# Fitting an antibody to a greasy ridge on ferrous iron transport protein A

This site on ferrous iron transport protein A from Blattabacterium poses a mixed chemical problem. A strand and the loop after it expose aliphatic and aromatic side chains, interspersed with polar backbone groups and bordered by charges. A binder has to cover the greasy parts while supplying partners for the polar atoms it buries.

Target sequence: MNLSNLKKGEKGIIKGYKNDNFPIKLLELGILPGVKFEILFVSIFYDPLCISYDQSCLALRKKEAENIIIEPI

Starting antibody Fv: VH: QVQLVQSGAEVKKPGASVKVSCKASGYTFLFYEMHWVRQAPGQRLEWMGDIVPLADITYYNQKFKGRVTITRDTSASTAYMELSSLRSEDTAVYYCARDDNHALDSWGQGTLVTVSS VL: DIVMTQSPLSLPVTPGEPASISCRSRQSLVYDDGETDLAWYLQKPGQSPQLLIYKVSNRASGVPDRFSGSGSGTDFTLKISRVEAEDVGVYYCFQMSFLPPTFGGGTKLEIK

Here is the predicted structure of the unmutated complex.
């Protein structure tokens, strides 16, 4: 299951990245395995998605979110 | 208490541009999409485009062929819609509307733009 | 663009009687996730549109329960169980499932 599968208000835990190839830019933003997040909203065309985590907010493009492996809570 | 307050009516000549503002209050501006919709006299509503303020990402109705530009100022909780190369058929009331869960749940009061030669 | 066709175009109603407005799309409005972003708006004379129904059948906050929405795929209906004088205006259906979002042509509800 990936981050793009969740809807507004749903929560999850980051588990990893597709092919274990976690982008440095995401790591620097604090998107790490074990981090809990909540979907703030999903754009009308399902791109982008916006999440909150660890006192931060981030908009993710759908293609990027599809690569982020999560476990729903 | 969600409020969207738009800038005042404008009269423009063909070929000019207009920029309409929409100041939001009563909610967290960054977390909701803002749409722009217009209504020519006696006509149906027409969607122009939207913006995701957090990401500064926009979608446009291709009918306008790049004449529309939607921007925002996050520090002022304000969205803007600029329509360039105005024509007489662009005479309309222009609305901003907040998107909550894929529904336009709050609308501005509308801004009349009159294009006359 | 997905054409949205409303009927009737004009709907005179005696106060206290029911009203029904139809909206048809040329294509299914069901998105890949199974959602249908079909909404209904009322534009009262001289006012901005106001949301009545979203996602086919959900009433927006503050909307009286005499308003209800139903339908699926390409056929959608807004019903008012008992029309009141304050319900006068133009009703629009609106799809946001596919780009560009499109409105129906409107149905003018009048008191006769």
């Amino acid at each position: 299951m990936n981050l793009s599968n969740l809807k507004k208000g749903e929560k999850g835990i980051i588990k990893g990245y597709k092919n274990d190839n976690f982008p440095i830019k995401l790591l620097e933003l604090g998107i790490l395995p074990g981090v809990k997040f909540e979907i703030l909203f999903v754009s009308i065309f399902y791109d982008p998605l916006c999440i909150s985590y660890d006192q931060s907010c981030l908009a993710l493009r759908k293609k990027e979110a599809e690569n982020i492996i999560i476990e729903p809570i | 208490q969600v409020q969207l307050v738009q800038s005042g009516a404008e009269v423009k000549k063909p070929g000019a541009s207009v920029k309409v503002s929409c100041k939001a209050s009563g909610y967290t501006f960054l977390f909701y999409e803002m749409h722009w919709v217009r209504q020519a006299p006696g006509q149906r509503l027409e969607w122009m485009g939207d913006i995701v303020p957090l990401a500064d990402i926009t979608y446009y109705n291709q009918k306008f062929k790049g004449r529309v530009t939607i921007t925002r100022d996050t520090s002022a909780s304000t969205a803007y819609m600029e329509l360039s190369s105005l024509r007489s058929e662009d005479t309309a009331v222009y609305y901003c509307a907040r998107d909550d869960n894929h529904a336009l749940d709050s609308w501005g009061q509308g801004t009349l733009v009159t294009v006359s030669s | 663009d997905i054409v949205m066709t409303q009927s009737p175009l004009s709907l005179p109603v005696t106060p206290g009687e029911p009203a029904s407005i139809s909206c048809r799309s040329r294509q299914s409005l069901v998105y890949d996730d199974g959602e249908t972003d079909l909404a209904w708006y009322l534009q009262k004379p001289g006012q901005s549109p106001q949301l009545l129904i979203y996602k086919v059948s959900n009433r927006a906050s503050g909307v009286p329960d005499r308003f209800s929405g139903s339908g699926s795929g390409t056929d959608f209906t807004l019903k008012i169980s008992r029309v009141e004088a304050e319900d006068v205006g133009v009703y629009y259906c609106f799809q946001m499932s596919f780009l560009p979002p499109t409105f129906g042509g409107g149905t003018k509800l009048e008191i006769k």

Residues are numbered sequentially along each chain. Every structure and every effect on binding here is a computational call, not a measurement.

At the start, heavy-chain F31, V52, L54 and I57 cover a hydrophobic patch that includes target L40, F41, P48 and C50. Heavy-chain E33, Y59 and H102 hydrogen-bond along the target stretch from V42 to D47, while the light chain meets target I44, F45 and Y46. Each mutant is built on, and compared with, the best design so far, called the current lead.

## Light-chain D33N and E35L

Introducing light-chain D33N and E35L increases the predicted affinity, and this mutant becomes the current lead.

Both positions lie in CDR-L1. N33 still packs against target Y46 but lacks the aspartate's hydrogen bond to it. L35 gives up the glutamate's salt bridge with target K7 and joins the packing around Y46. Nearby, light-chain D37 gains a hydrogen bond to Y46, and light-chain Y31 gains one to target K62. Shedding two negative charges may make the aromatic ring easier to bury, though neither edit can be credited separately.

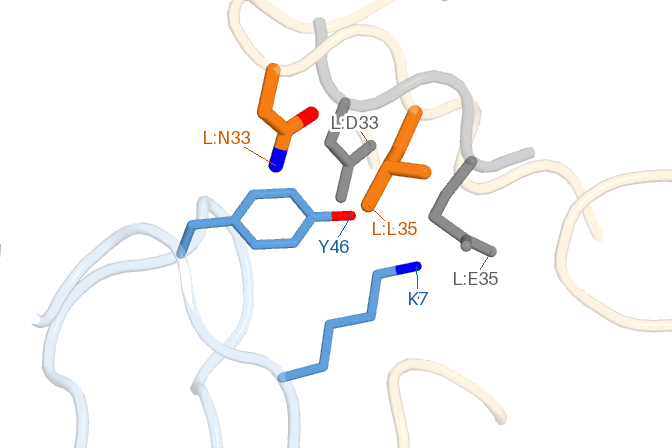
Light-chain D33N and E35L beside target K7 and Y46, with old side chains in gray, new ones in orange and target residues in blue. These views use one predicted model apiece and draw its polar contacts as dashes; some don't hold up in repeat predictions, and the text doesn't count them.

## Heavy-chain Y32F, Y59Q and H102F

With heavy-chain Y32F, Y59Q and H102F, the predicted interface is far worse than that of the current lead.

The mutant has no reliable modelled pose, so only the old contacts offer clues. Y32 merely grazes target K8. Y59, in CDR-H2, rests against target I44 and F45 and hydrogen-bonds to the D47 backbone. H102, in CDR-H3, bonds to the backbone of target V42 and S43 while packing against S43, I44 and Y46. Phenylalanine has no ring nitrogens to make such bonds, which is one plausible cost.

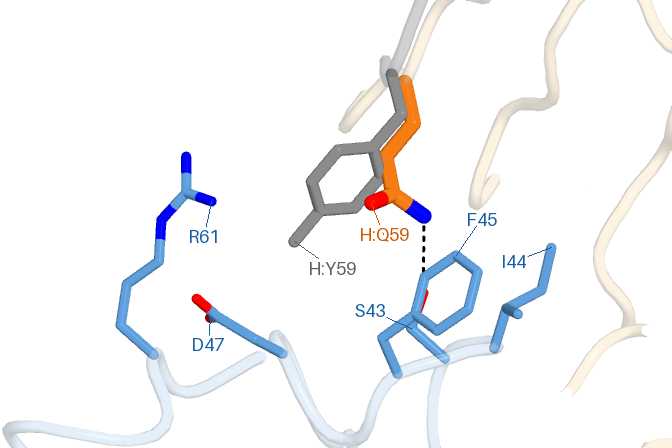
Heavy-chain Y59Q with target S43, I44, F45, D47 and R61.

## Heavy-chain E33M and light-chain L99T

Basically, heavy-chain E33M with light-chain L99T pushes predicted binding sharply downward.

In the lead, E33 of CDR-H1 lies against target S43 and I44 and hydrogen-bonds to the I44 backbone, while L99 of CDR-L3 contacts target F45. Methionine is a poor substitute for a carboxylate as an acceptor, and threonine offers a phenyl ring less greasy surface. Either could matter, but the new pose is too uncertain to tell.

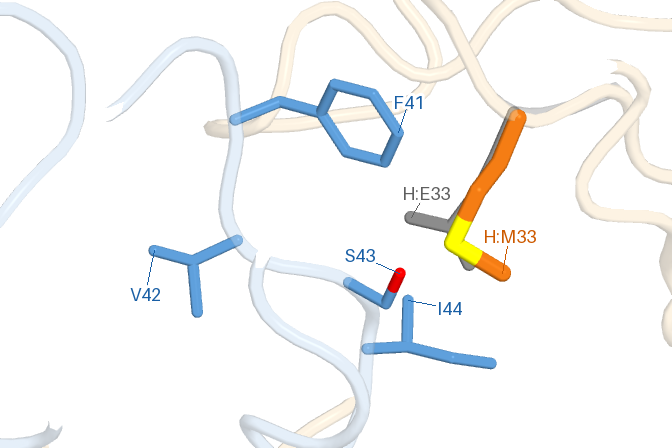
Heavy-chain E33M, overlaid on the earlier design's pose, with target F41, V42, S43 and I44.

## Heavy-chain Y59D with light-chain Y31L and F98L

Introducing heavy-chain Y59D with light-chain Y31L and F98L greatly decreases the predicted affinity.

D59 holds no consistent contact with the target. Aspartate is probably too short to replace the tyrosine, and it brings negative charge toward target D47. In CDR-L1, L31 still packs against target Y46 but loses the hydrogen bonds to the F45 backbone and K62, and light-chain N33 comes away from Y46. Position 98 only brushes target F45 with either side chain.

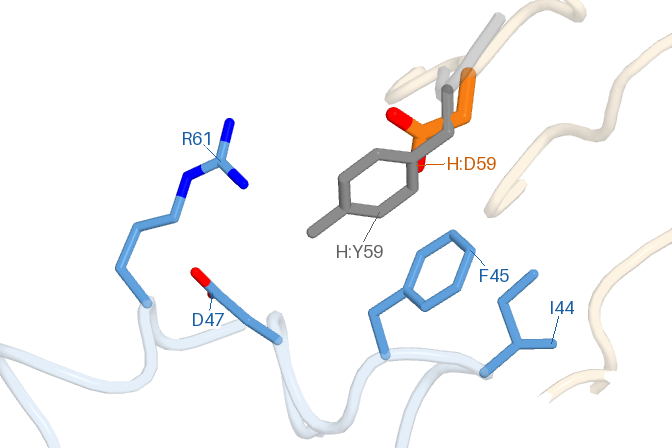
Heavy-chain Y59D with target I44, F45, D47 and R61.

## Light-chain Y31S and L35Q

The interface with light-chain Y31S and L35Q is likely worse than that of the current lead.

Both new side chains make only glancing contact with target Y46, and the hydrogen bonds from Y31 to the target F45 backbone and K62 disappear. Serine keeps a hydroxyl, but presumably cannot reach as far without the ring. Heavy-chain E33 picks up a hydrogen bond to target S43, which evidently does not compensate.

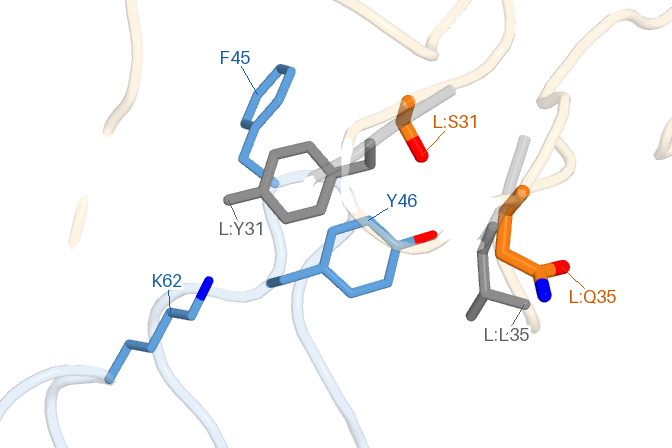
Light-chain Y31S and L35Q with target F45, Y46 and K62.

## Heavy-chain Y59G and H102Y with light-chain Y31R

Combining heavy-chain Y59G and H102Y with light-chain Y31R drives predicted binding far down.

No dependable pose emerges. All three original residues both pack against the target and hydrogen-bond to its backbone. Glycine removes the side chain at 59, and arginine replaces a rigid ring at 31 with a flexible charge. Tyrosine at 102 can hydrogen-bond, but its hydroxyl extends well beyond histidine's nitrogens and may miss the target backbone.

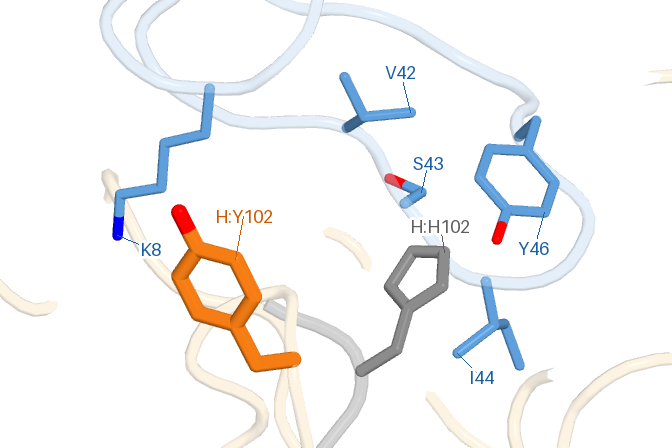
Heavy-chain H102Y, overlaid on the earlier design's pose, with target K8, V42, S43, I44 and Y46.

## Heavy-chain E33L with light-chain Y31K and F98Y

Putting heavy-chain E33L and light-chain Y31K and F98Y into the binder lowers its predicted affinity by a large margin.

The mutant cannot be placed with confidence. Leucine cannot accept the hydrogen bond from the target I44 backbone, and lysine trades the ring beside target Y46 for a positive charge that may be repelled by target K62. F98 has so little contact with target F45 that it is a less obvious suspect.

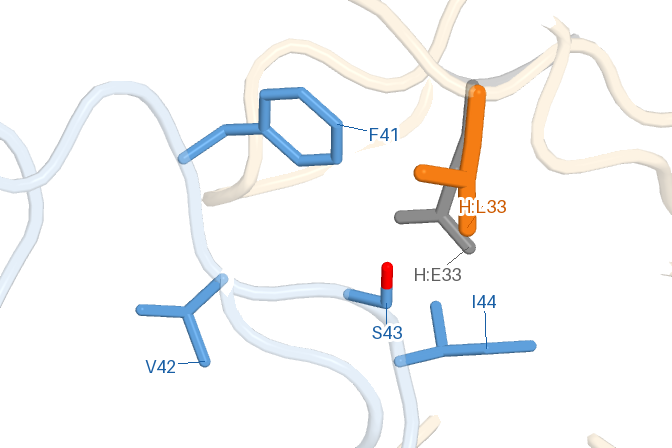
Heavy-chain E33L, overlaid on the earlier design's pose, with target F41, V42, S43 and I44.

## Heavy-chain F31V and E33V

Heavy-chain F31V and E33V give an interface predicted to be much poorer than the current lead's.

In the lead, F31 spans target L40, F41 and C57, a surface that valine is probably too small to cover. Valine at 33 again removes the acceptor facing the target I44 backbone. With no trustworthy pose for this CDR-H1 mutant, both explanations remain inferences.

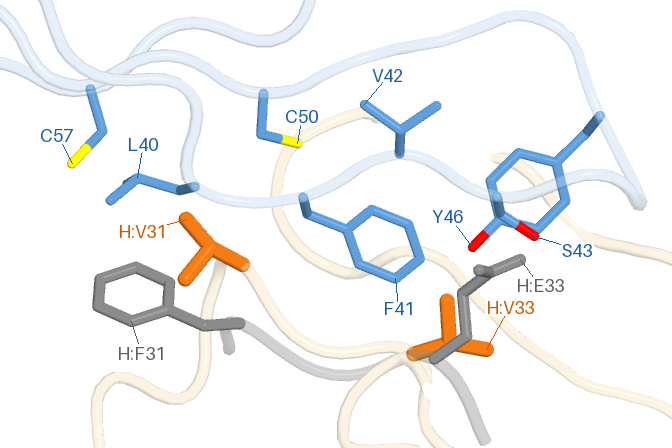
Heavy-chain F31V and E33V with target L40, F41, V42, S43, Y46, C50 and C57.

## Heavy-chain H35I and H102F

Together, heavy-chain H35I and H102F send predicted binding steeply downward.

Both histidines touch target I44 in the lead, yet neither hydrophobic replacement keeps a stable contact with the target. The backbone hydrogen bonds of H102 vanish. The losses also spread to the salt bridge between heavy-chain D100 and target K8, and to the bond between light-chain Y31 and the target F45 backbone. Some packing appears elsewhere, but a greasy neighbor like I44 apparently does not guarantee that greasier side chains will fit.

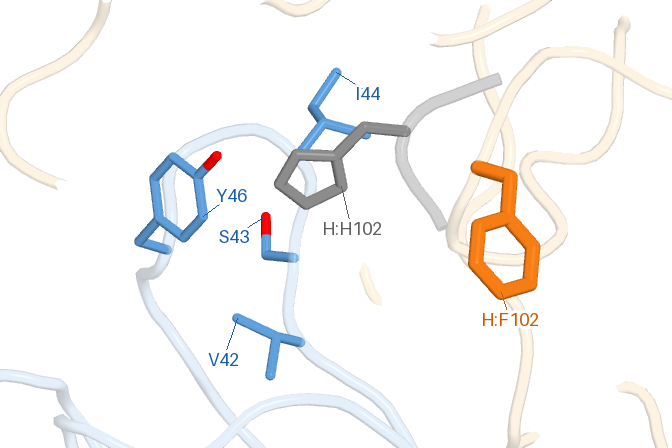
Heavy-chain H102F with target V42, S43, I44 and Y46.

## Heavy-chain Y59G with light-chain Y31R and N33D

Introducing heavy-chain Y59G with light-chain Y31R and N33D strongly decreases the predicted affinity.

The contacts rearrange. Target Y46 now meets heavy-chain D50, I57 and the backbone of G59, while light-chain R31 lies against target I44 and light-chain D33 has no lasting contact. Heavy-chain E33 loses its bond to the target I44 backbone. Removing the tyrosines on either side of the target loop may let it settle in a different, less favorable position.

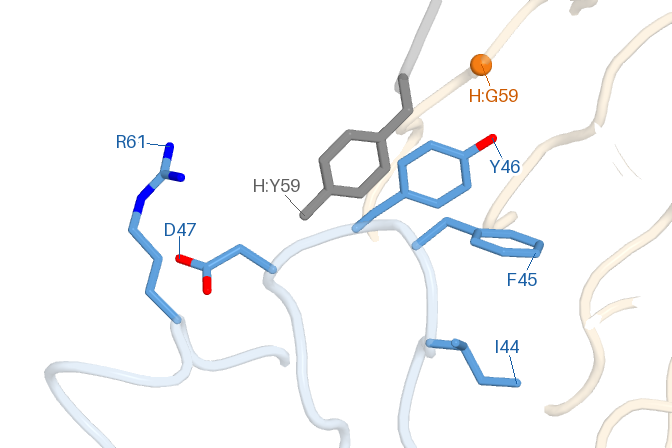
Heavy-chain Y59G with target I44, F45, Y46, D47 and R61.

## Heavy-chain L54V and I57A

The interface with heavy-chain L54V and I57A is predicted to fall far short of the current lead's.

Both edits shorten hydrophobic side chains in CDR-H2. V54 still touches target F41 but no longer reaches C50, and A57 loses the isoleucine's packing against target P48 and R61. No other contacts appear in exchange, which suggests that this patch needs side chains large enough to cover it.

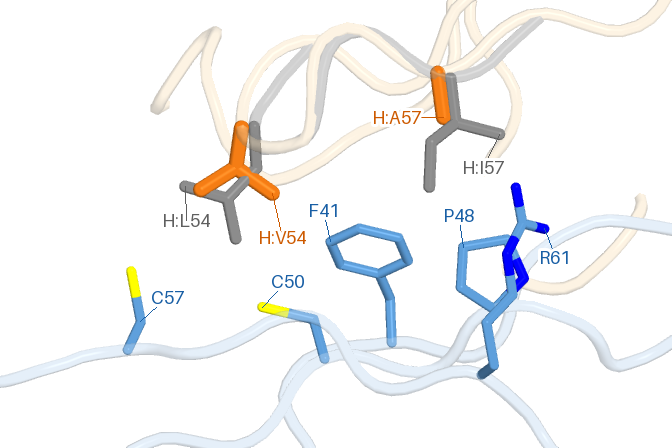
Heavy-chain L54V and I57A with target F41, P48, C50, C57 and R61.

## Heavy-chain A55D and H102L with light-chain S97R

Basically, heavy-chain A55D and H102L with light-chain S97R push predicted binding a long way down.

The modelled pose is unreliable. A55 and S97 only skim target A59 and F45, respectively, but their replacements put charges next to those nonpolar groups. Leucine at 102 has no side-chain partner to offer the backbone of target V42 and S43, a deficit it shares with phenylalanine.

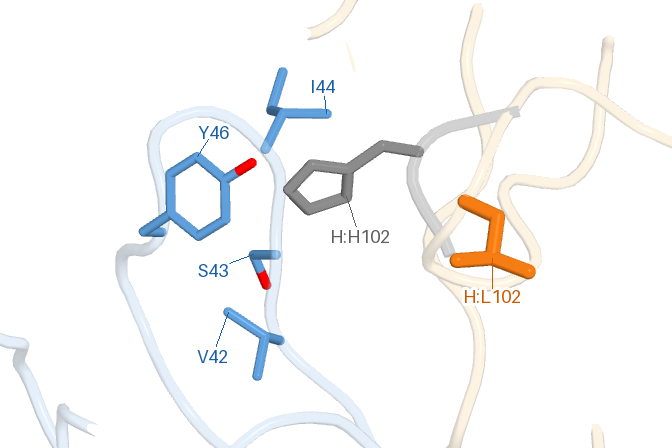
Heavy-chain H102L, overlaid on the earlier design's pose, with target V42, S43, I44 and Y46.

## Heavy-chain Y59R with light-chain L35Q and S97T

Introducing heavy-chain Y59R with light-chain L35Q and S97T increases the predicted affinity, and this mutant becomes the current lead.

R59 preserves the tyrosine's packing against target I44 and F45 and its hydrogen bond to the D47 backbone, then adds bonds to target S43 and the I44 backbone. Arginine plausibly suits this spot because it combines a long stem with several hydrogen-bond donors. Heavy-chain E33 also regains its bond to S43, and heavy-chain L54 reaches target C57.

Light-chain Q35 packs against target Y46 as leucine did, so the earlier setback with L35Q may owe more to the accompanying Y31S. T97, like the serine, scarcely meets target F45. The contacts point toward R59, but no mutant tests it alone.

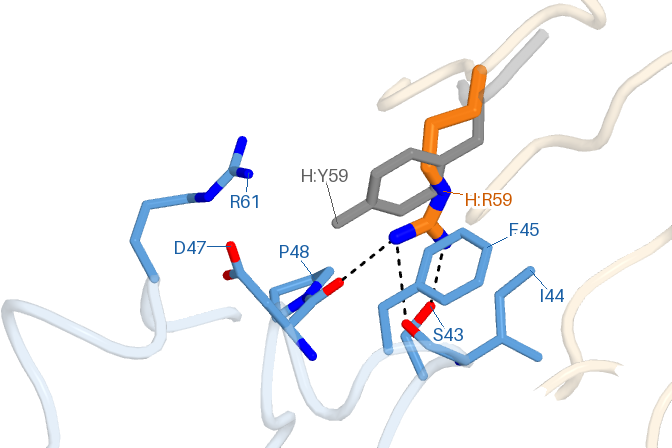
Heavy-chain Y59R with target S43, I44, F45, D47, P48 and R61.

## Heavy-chain I57P and light-chain D37R

With heavy-chain I57P and light-chain D37R, the interface is likely far worse than that of the current lead.

No convincing pose is found. Proline may distort CDR-H2 as well as sacrifice the isoleucine's contact with target P48 and R61. Arginine at 37 replaces a short acceptor, hydrogen-bonded to target Y46, with a bulky donor of opposite charge.

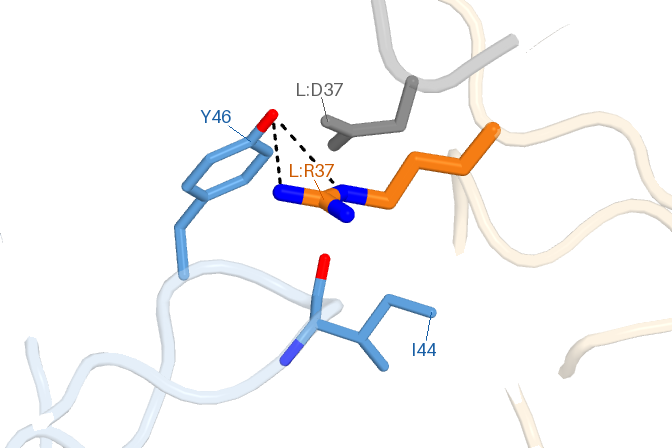
Light-chain D37R with target I44 and Y46.

## Heavy-chain V52Q and H102L with light-chain N33M

Heavy-chain V52Q and H102L with light-chain N33M move predicted binding sharply downward.

In the lead, V52 nestles against target F41 and P48, where a longer, polar glutamine may fit badly. H102L again removes the histidine facing the target backbone, and N33M alters the packing around target Y46. The pose is too uncertain to separate these effects.

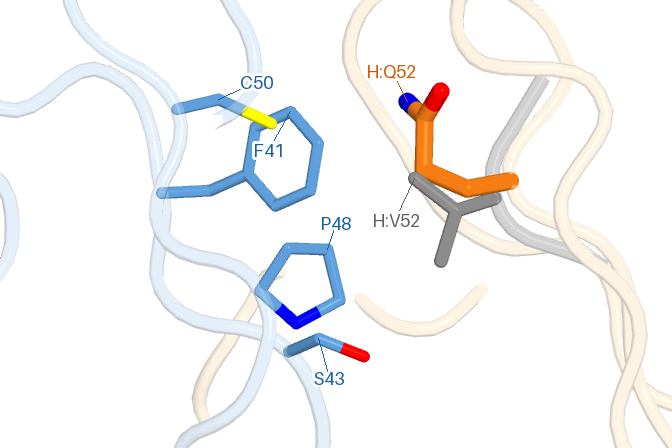
Heavy-chain V52Q, overlaid on the earlier design's pose, with target F41, S43, P48 and C50.

## The final design

The best design overall carries heavy-chain Y59R and light-chain D33N, E35Q and S97T relative to the start. It is predicted to bind far better than the starting antibody, although confidence in its modelled interface is only moderate.

Final sequence: VH: QVQLVQSGAEVKKPGASVKVSCKASGYTFLFYEMHWVRQAPGQRLEWMGDIVPLADITRYNQKFKGRVTITRDTSASTAYMELSSLRSEDTAVYYCARDDNHALDSWGQGTLVTVSS VL: DIVMTQSPLSLPVTPGEPASISCRSRQSLVYDNGQTDLAWYLQKPGQSPQLLIYKVSNRASGVPDRFSGSGSGTDFTLKISRVEAEDVGVYYCFQMTFLPPTFGGGTKLEIK

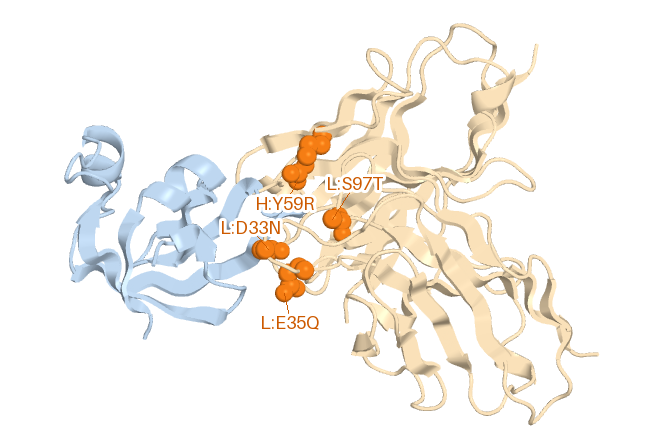
The whole final complex, with the target in pale blue, the binder in pale orange and side chains that differ from the start as orange spheres.

## What the predictions favor at this site

Every mutant combines edits, so preferences at single positions are inferences. Along target V42 to D47, the predictions favor side chains that both pack and hydrogen-bond to the backbone: glutamate at heavy-chain 33, histidine at heavy-chain 102 and a long donor at heavy-chain 59, where the best design has arginine.

Around target Y46, they favor tyrosine at light-chain 31, neutral residues at light-chain 33 and 35, and an acceptor at light-chain 37. In the final model, light-chain K55 also bonds to Y46. The salt bridge to target K7 appears dispensable, while the one from heavy-chain D100 to target K8 persists.

The nonpolar surfaces call for well-fitted cover: heavy-chain F31, V52, L54 and I57 over the patch around target F41 and P48, heavy-chain H35 and light-chain M96 against I44, and light-chain L99 and P101 against F45. The predictions argue against shrinking the CDR-H2 hydrophobes, putting glycine or aspartate at heavy-chain 59, giving up light-chain Y31, or replacing heavy-chain E33 or H102 with greasier side chains that leave the target backbone without a partner.